Antibody Fv variants against a YqcC family protein

The target was a YqcC family protein from Anaerobiospirillum.

Target sequence (residues cited without a prefix): MSKHHQHKKQHDRKAIAEHLQQLEDELHALELWGGSAKRPSDQVLAQLSPMGINEIEFHEWLEYVLVERFRELLEQELPLPDYMLVHTYAQEVYRGEWGKYRKLIGILQELDKLISIREAEQK

Starting Fv (H: for heavy, L: for light, each numbered sequentially): VH: EVQLVQSGAEVKKPGSSVKVSCKASGYTFTIFIMHWVRQAPGQGLEWIGEIIPEEDTTNYNQKFKDRATLTVDKSTSTAYMELSSLRSEDTAVYYCARELGPFFSFNELGIWGQGTLVTVSS VL: DIQMTQSPSSVSASVGDRVTITCKASQGILIYIAWYQQKPGKSPKLLIYALGNRASGVPSRFSDSGSGTDFTLTISSLQPEDFATYFCQQTLSLPLTFGGGTKVEIK

The two are predicted to dock like this:
């Protein structure tokens, strides 16, 4: 504690896991959770990275990419990325329907805050 | 198809500045982090910085923070890298490189521009 | 900053040979490594990321292994199109840093 070292935020992994569960629960409530039977192939999901997100529905990306990937990282005790910004895209996807999707967007906003611990703007 | 097309080669004098453009097409520009990397002739790769287009926020390699400026123009899906106070050691090929996946900082450089040679000589 | 030390700087090998390239991080990076191939006059191309994940279209003869600080890229049976320079990169933290490169020459 007396040593000079750079202050670095750490992920609240318990809170992240809880918000991933809230995201799943809300996708169920909205009747958007597809489960394993509706999962796109690994080839389709891998192509999202070069092709952008338009190859599947946004809620499918939330289930099969966001939730699945972060749960794997949490379970393997691996570091998470230090930046995420999904809620603003969600606002655009659900424009005109924000009342229906308000809770989903809010959960994503909290996940964005919990993941985004990057503070190295002092250049 | 996803493409990053960079501006053409430049020859510059020491002390001047260069601005390299990187026009993106075939994907939603704002949801991917864009990186800039350079390669001196016959040398390895050196990270210059990154820009998050949605927030217009940047992170720079400390080596370049006083001379490099990264910007984006969302309306044209174009990223820019400007390097000032050029020296002969800045002679390199400059690349824009997009993150492999959207939304996250996994720092995996999945799509690269063709490169822009910047030559600094008197 | 995390330094990436890559070896060898060059290797000469024949078609069909197994080629290994090593990369050492100055501190632990867990699985957060990426490998790139660069052919003369071309931009780098992502091969493998996050230990064992091949990018789309990358042949299965490319694999990597390691953990912590010590990593290896393996080309199990070298092909004529594998003549290139290979770079490792740590993906864990900023600034992003790369190994010095390994030039693979087919002889």
């Amino acid at each position: 504690m007396s040593k000079h070292h750079q202050h670095k935020k750490q992920h609240d992994r318990k809170a992240i896991a809880e918000h991933l569960q809230q995201l799943e629960d809300e996708l169920h409530a909205l009747e958007l959770w597809g489960g394993s039977a509706k999962r796109p192939s690994d080839q389709v999901l891998a192509q999202l990275s070069p092709m952008g997100i338009n190859e599947i529905e946004f809620h499918e990306w939330l289930e099969y990419v966001l939730v699945e990937r972060f749960r794997e990282l949490l379970e393997q005790e691996l570091p998470l990325p230090d930046y995420m910004l999904v809620h603003t895209y969600a606002q655009e996807v659900y424009r005109g329907e924000w009342g229906k999707y308000r809770k989903l967007i809010g959960i994503l906003q909290e996940l964005d805050k919990l993941i985004s611990i990057r503070e190295a703007e002092q250049k | 198809e996803v493409q990053l097309v960079q501006s053409g080669a430049e020859v510059k004098k020491p002390g001047s500045s260069v601005k390299v453009s990187c026009k993106a097409s075939g994907y939603t520009f704002t949801i991917f982090i864009m990186h800039w990397v350079r390669q001196a002739p016959g040398q390895g790769l050196e990270w210059i910085g990154e820009i998050i287009p949605e927030e217009d926020t940047t992170n720079y390699n400390q080596k370049f923070k006083d001379r490099a400026t990264l910007t984006v123009d969302k309306s044209t899906s174009t990223a820019y890298m400007e390097l000032s106070s050029l020296r002969s050691e800045d002679t390199a090929v400059y690349y824009c490189a997009r993150e492999l996946g959207p939304f996250f900082s996994f720092n995996e450089l999945g799509i690269w521009g063709q490169g822009t040679l910047v030559t600094v000589s008197s | 900053d995390i330094q990436m030390t890559q070896s060898p700087s060059s290797v000469s090998a024949s078609v069909g040979d197994r080629v290994t390239i090593t990369c050492k991080a100055s501190q632990g990076i867990l699985i957060y490594i990426a490998w790139y191939q660069q052919k003369p006059g071309k931009s780098p191309k992502l091969l493998i990321y996050a230990l064992g994940n091949r990018a789309s279209g990358v042949p299965s003869r490319f694999s990597d292994s390691g953990s912590g600080t010590d990593f290896t890229l393996t080309i199990s049976s070298l092909q004529p199109e594998d003549f290139a320079t290979y770079f490792c990169q740590q993906t864990l933290s900023l600034p992003l840093t790369f190994g010095g490169g390994t030039k693979v020459e087919i002889k």

All structures and outcomes here were computed, and none was checked by experiment.

1. H:E54A in CDR-H2 and H:E99D in CDR-H3 left predicted binding about where it started. H:E54 had rested against L85, which alanine only grazed, and neither acid at H:99 held a steady target contact. H:I31 also lost Y89 and H:E55 lost L85, so this packing seemed dispensable. The starting design remained the running best.

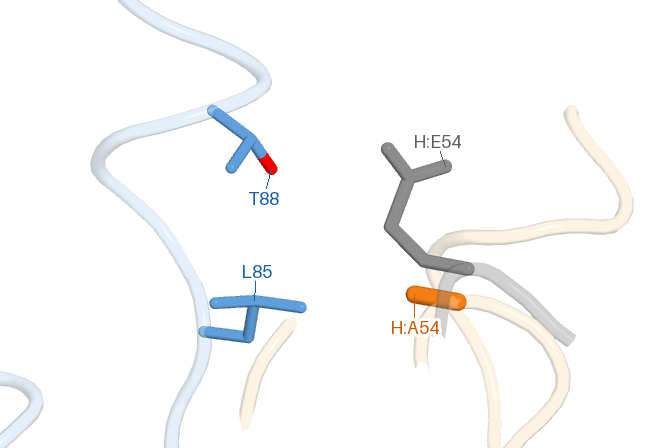
H:E54A beside L85 and T88, with the old side chain gray, the new one orange and target residues blue. These views use one predicted model apiece and draw its polar contacts as dashes; the text goes by what most predictions agree on, which may be fewer bonds.

2. Pairing H:R98M with H:F104G, both in CDR-H3, made little difference to the modelled interaction. Methionine traded the arginine's hydrogen bond to the S49 backbone for packing against P50. Glycine gave up the ring's contacts with W61, L66 and F70 and only brushed Y83 and M84. New packing, including H:F32 against P50 and H:F103 against L85, may have offset that loss. Neither replacement was kept.

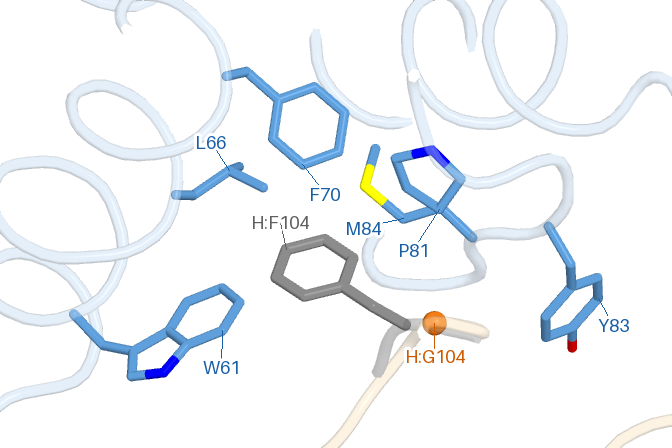
H:F104G among W61, L66, F70, P81, Y83 and M84.

3. The mutant carrying H:T28I in CDR-H1 and H:T58A in CDR-H2 outperformed the running best in silico. H:T28 had no stable partner, whereas isoleucine reached M51 and Y89, whose thioether and ring suit a nonpolar side chain. H:58 only skimmed E121 in either form. The contacts pointed to H:I28 as the likelier cause, although it was not tested alone. Both replacements were carried forward.

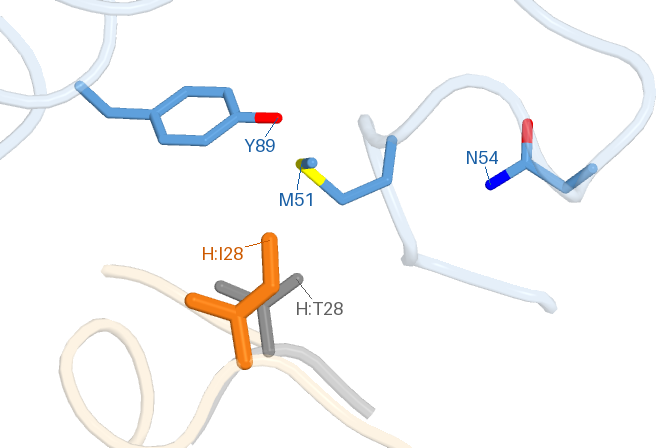
H:T28I with M51, N54 and Y89.

4. With H:P102V and H:F103I in CDR-H3, the Fv was far less likely to bind, by the model. The proline had lightly touched L48, P50 and W61, while H:F103 had nestled against P50, W61, V86 and Y89 and shared a backbone hydrogen bond with L85. The mutant could not be placed reliably and was dropped. Losing the proline's rigidity, the broad aromatic ring or both could have been responsible.

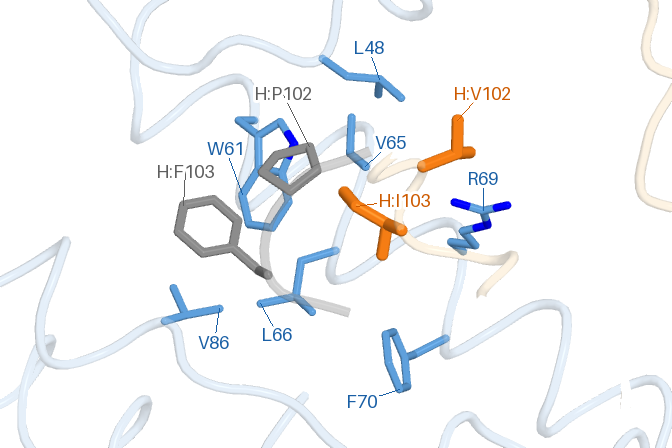
H:F103I and H:P102V laid onto the earlier pose, near L48, W61, V65, L66, R69, F70 and V86.

5. Predicted binding was essentially unchanged by H:E55P in CDR-H2 plus H:F106W in CDR-H3. Tryptophan met R69, L73 and P81 just as phenylalanine had, so its larger ring found no new partner. Proline loosened the contact with Y83, and H:E54 lost L85 while H:T57 gained A120. The running best stood.

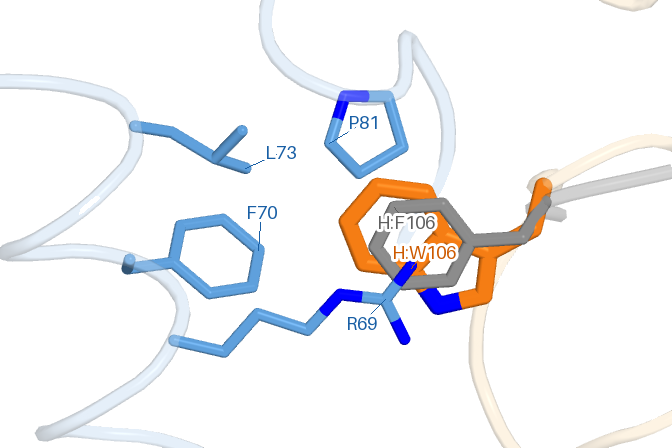
H:F106W alongside R69, F70, L73 and P81.

6. H:S105I, alone in CDR-H3, was predicted to impair binding. Serine had hydrogen-bonded to D82, R118 and the backbone of D82 and Y83, and its own main chain had paired with that of Y83. Isoleucine has no hydroxyl and adds branched bulk, probably a poor match for this polar spot. The mutant had no dependable pose and was set aside.

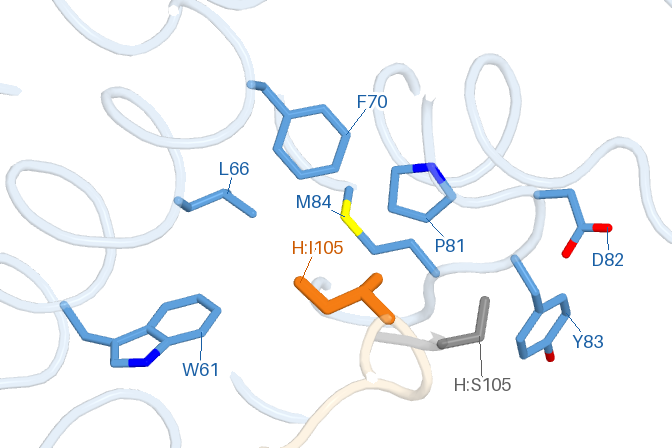
H:S105I with the P81 to M84 stretch, W61, L66 and F70.

7. The modelled interaction became much weaker with H:N59R in CDR-H2 and H:F103V in CDR-H3. H:N59 had been only marginally in touch with R118, E119 and E121, while H:F103 had occupied the hydrophobic patch around W61, V86 and Y89. Valine may have been too short to fill it, but without a trustworthy pose or a single replacement, a penalty from the arginine could not be excluded. Both were discarded.

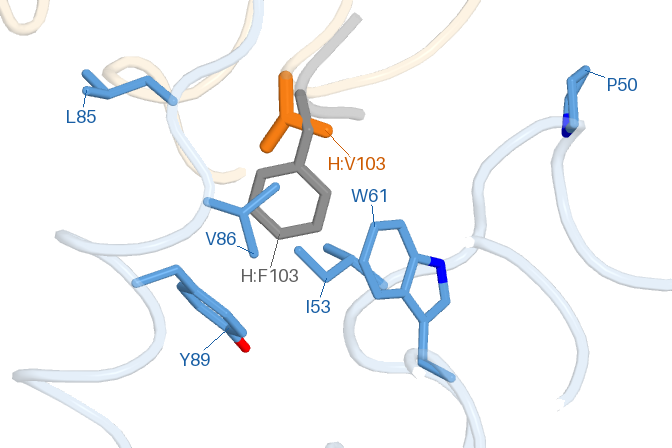
H:F103V amid P50, I53, W61, L85, V86 and Y89.

8. H:R98I and H:F106M, both in CDR-H3, greatly improved predicted binding. H:R98 had no steady target contact in the running best, and isoleucine made none either. Methionine kept P81 but gave up the ring's contacts with R69 and L73, while H:F103 gained F58. These contacts did not readily explain so large a gain. The loop may have settled more favorably, but neither replacement could be credited alone. Both entered the running best.

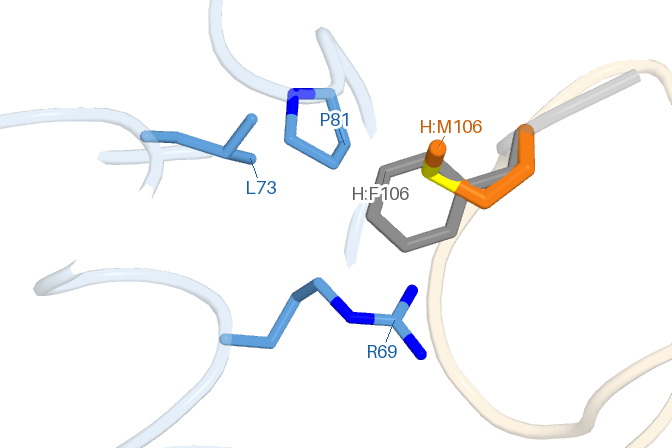
H:F106M next to R69, L73 and P81.

9. The CDR-H3 mutant H:S105P underperformed by a wide margin in silico. Serine had been hydrogen-bonding to D82 and R118 and pairing with the Y83 backbone. Proline lacks both the hydroxyl and the amide hydrogen, and it restricts the main chain, which may explain why it cost more than isoleucine had. Its placement on the target was uncertain, and serine was retained.

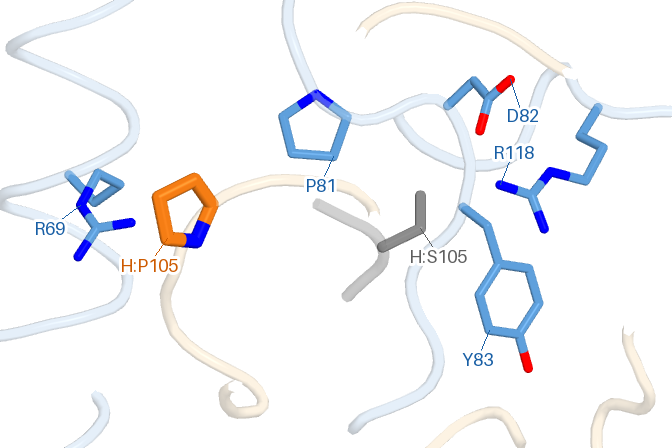
H:S105P superimposed on the earlier pose, with R69, P81, D82, Y83 and R118.

10. L:L30Y in CDR-L1 made the modelled interaction stronger. Leucine had contacted P79, and tyrosine covered both L78 and P79. Since this was the only replacement, the gain belonged to it, plausibly because a flat ring spans more of this nonpolar stretch of target loop. It joined the running best.

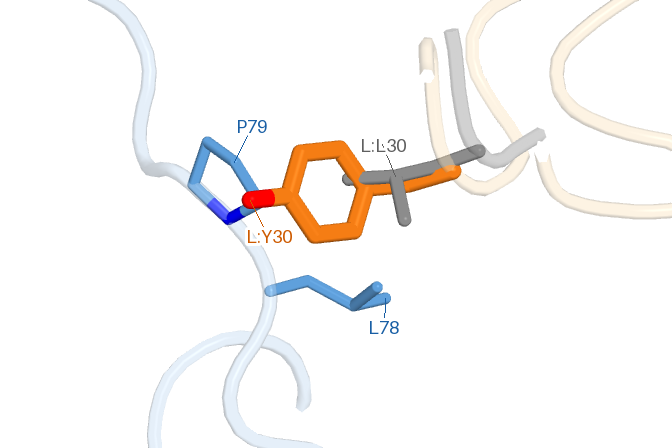
L:L30Y beside L78 and P79.

11. Combining H:E99Y and H:F103V in CDR-H3 reduced predicted binding. Neither residue at H:99 engaged the target steadily. The pose shifted, and valine lay against L66 and R69 instead of the ring's partners F58, W61, V86 and Y89, without the backbone bond to L85. Hydrogen bonds from H:E54 to T88 and H:E55 to Y83 also disappeared. New contacts, such as H:I33 with R118, apparently did not compensate, and the pair was not kept.

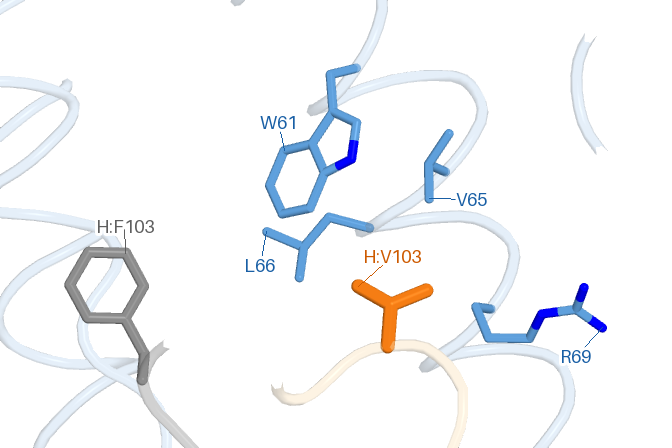
H:F103V near W61, V65, L66 and R69, with the old binder laid onto the new pose.

12. With H:F104M and H:I111L in CDR-H3, the Fv was about as likely to bind as the running best, by the model. Methionine retained W61, F70 and M84 but not L66 or P81, and H:S105 lost its hydrogen bond to D82. H:111 had no lasting target contact before or after. A flexible hydrophobic side chain seemed adequate at H:104, though the running best did not change.

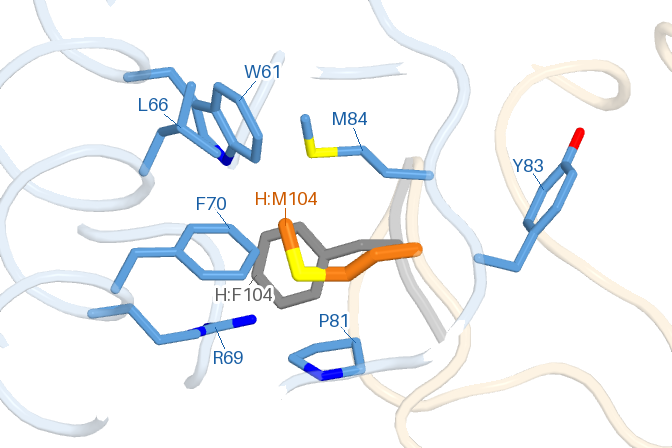
H:F104M surrounded by W61, L66, R69, F70, P81, Y83 and M84.

13. H:E50W and H:I52F in CDR-H2 performed on a par with the running best in silico. Tryptophan exchanged the salt bridge to R118 for contact with Y83, and phenylalanine kept Y83 while adding L85. Meanwhile H:E54 lost its packing with L85, H:E55 its packing with Y83, and H:S105 its bond to R118. The added aromatic surface may have roughly balanced these losses. Neither replacement was adopted.

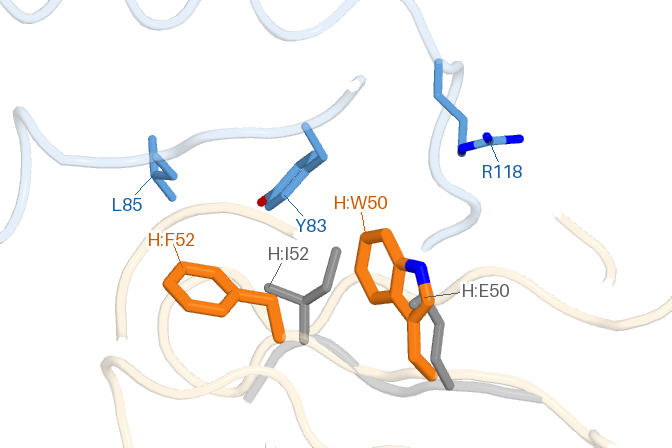
H:I52F and H:E50W with Y83, L85 and R118.

14. H:F104M on its own had no appreciable effect on predicted binding. Again methionine held W61, F70 and M84, released L66 and P81, and came with loss of the bond from H:S105 to D82, while H:F103 picked up packing against L85. This supported the reading that H:104 did not require a ring. Phenylalanine stayed in the running best.

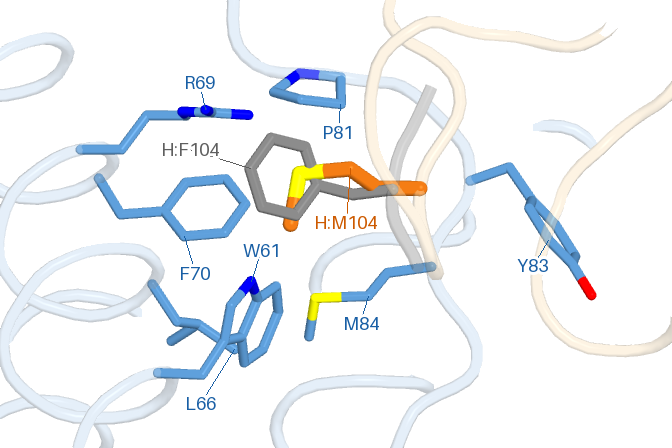
H:F104M facing W61, L66, F70 and M84, with R69, P81 and Y83 also drawn.

15. H:I28W in CDR-H1 together with H:F103V in CDR-H3 was predicted to weaken binding. Tryptophan kept Y89 and added M51 and E92, but the pose shifted. Valine sat against W61, L66 and F70, losing F58, V86, Y89 and the backbone bond to L85. As in mutant 11, the CDR-H2 hydrogen bonds to T88 and Y83 vanished, which suggested that the shared valine was the cause. The pair was rejected.

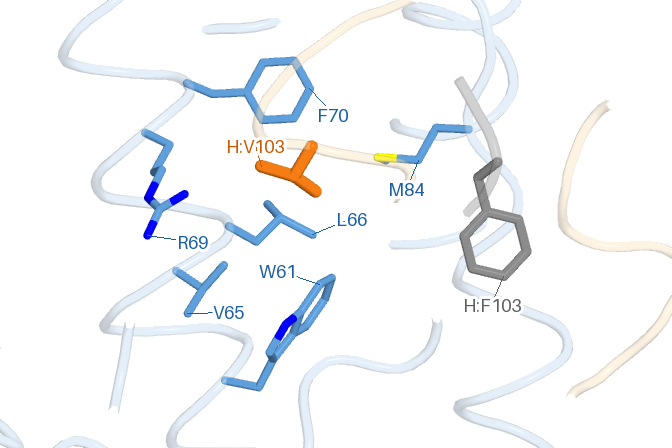
H:F103V near W61, V65, L66, R69, F70 and M84, with the old binder overlaid on the new pose.

The best design overall was mutant 10, carrying H:T28I, H:T58A, H:R98I, H:F106M and L:L30Y. It far outperformed the start in silico, and its interface was modelled with confidence.

Final Fv: VH: EVQLVQSGAEVKKPGSSVKVSCKASGYIFTIFIMHWVRQAPGQGLEWIGEIIPEEDTANYNQKFKDRATLTVDKSTSTAYMELSSLRSEDTAVYYCAIELGPFFSMNELGIWGQGTLVTVSS VL: DIQMTQSPSSVSASVGDRVTITCKASQGIYIYIAWYQQKPGKSPKLLIYALGNRASGVPSRFSDSGSGTDFTLTISSLQPEDFATYFCQQTLSLPLTFGGGTKVEIK

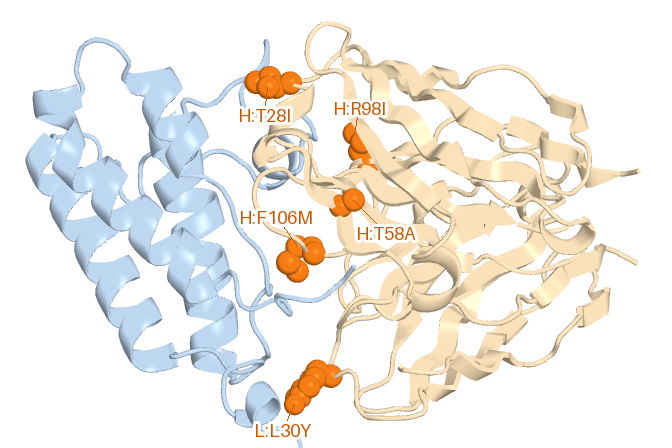
The final complex, with the target pale blue, the binder pale orange and side chains that differ from the start as orange spheres.

For this target, the predictions favored an interface centered on CDR-H3, with phenylalanine at H:103 against F58, W61, V86 and Y89, and a small hydrogen-bonding serine at H:105 beside D82, Y83 and R118. H:104 was more forgiving despite its extensive packing, accepting methionine and, alongside H:R98M, even glycine. The largest predicted gain came from isoleucine at H:98 paired with methionine at H:106.

Around that center, the model preferred tyrosine at L:30 over L78 and P79, and isoleucine at H:28 near Y89, the latter introduced together with H:A58. CDR-H2 covered Y83, L85 and R118 and tolerated either its original residues or aromatic ones at H:50 and H:52. The predictions argued against isoleucine or proline at H:105, and against valine or isoleucine at H:103, which were never tested alone but underperformed in every pairing.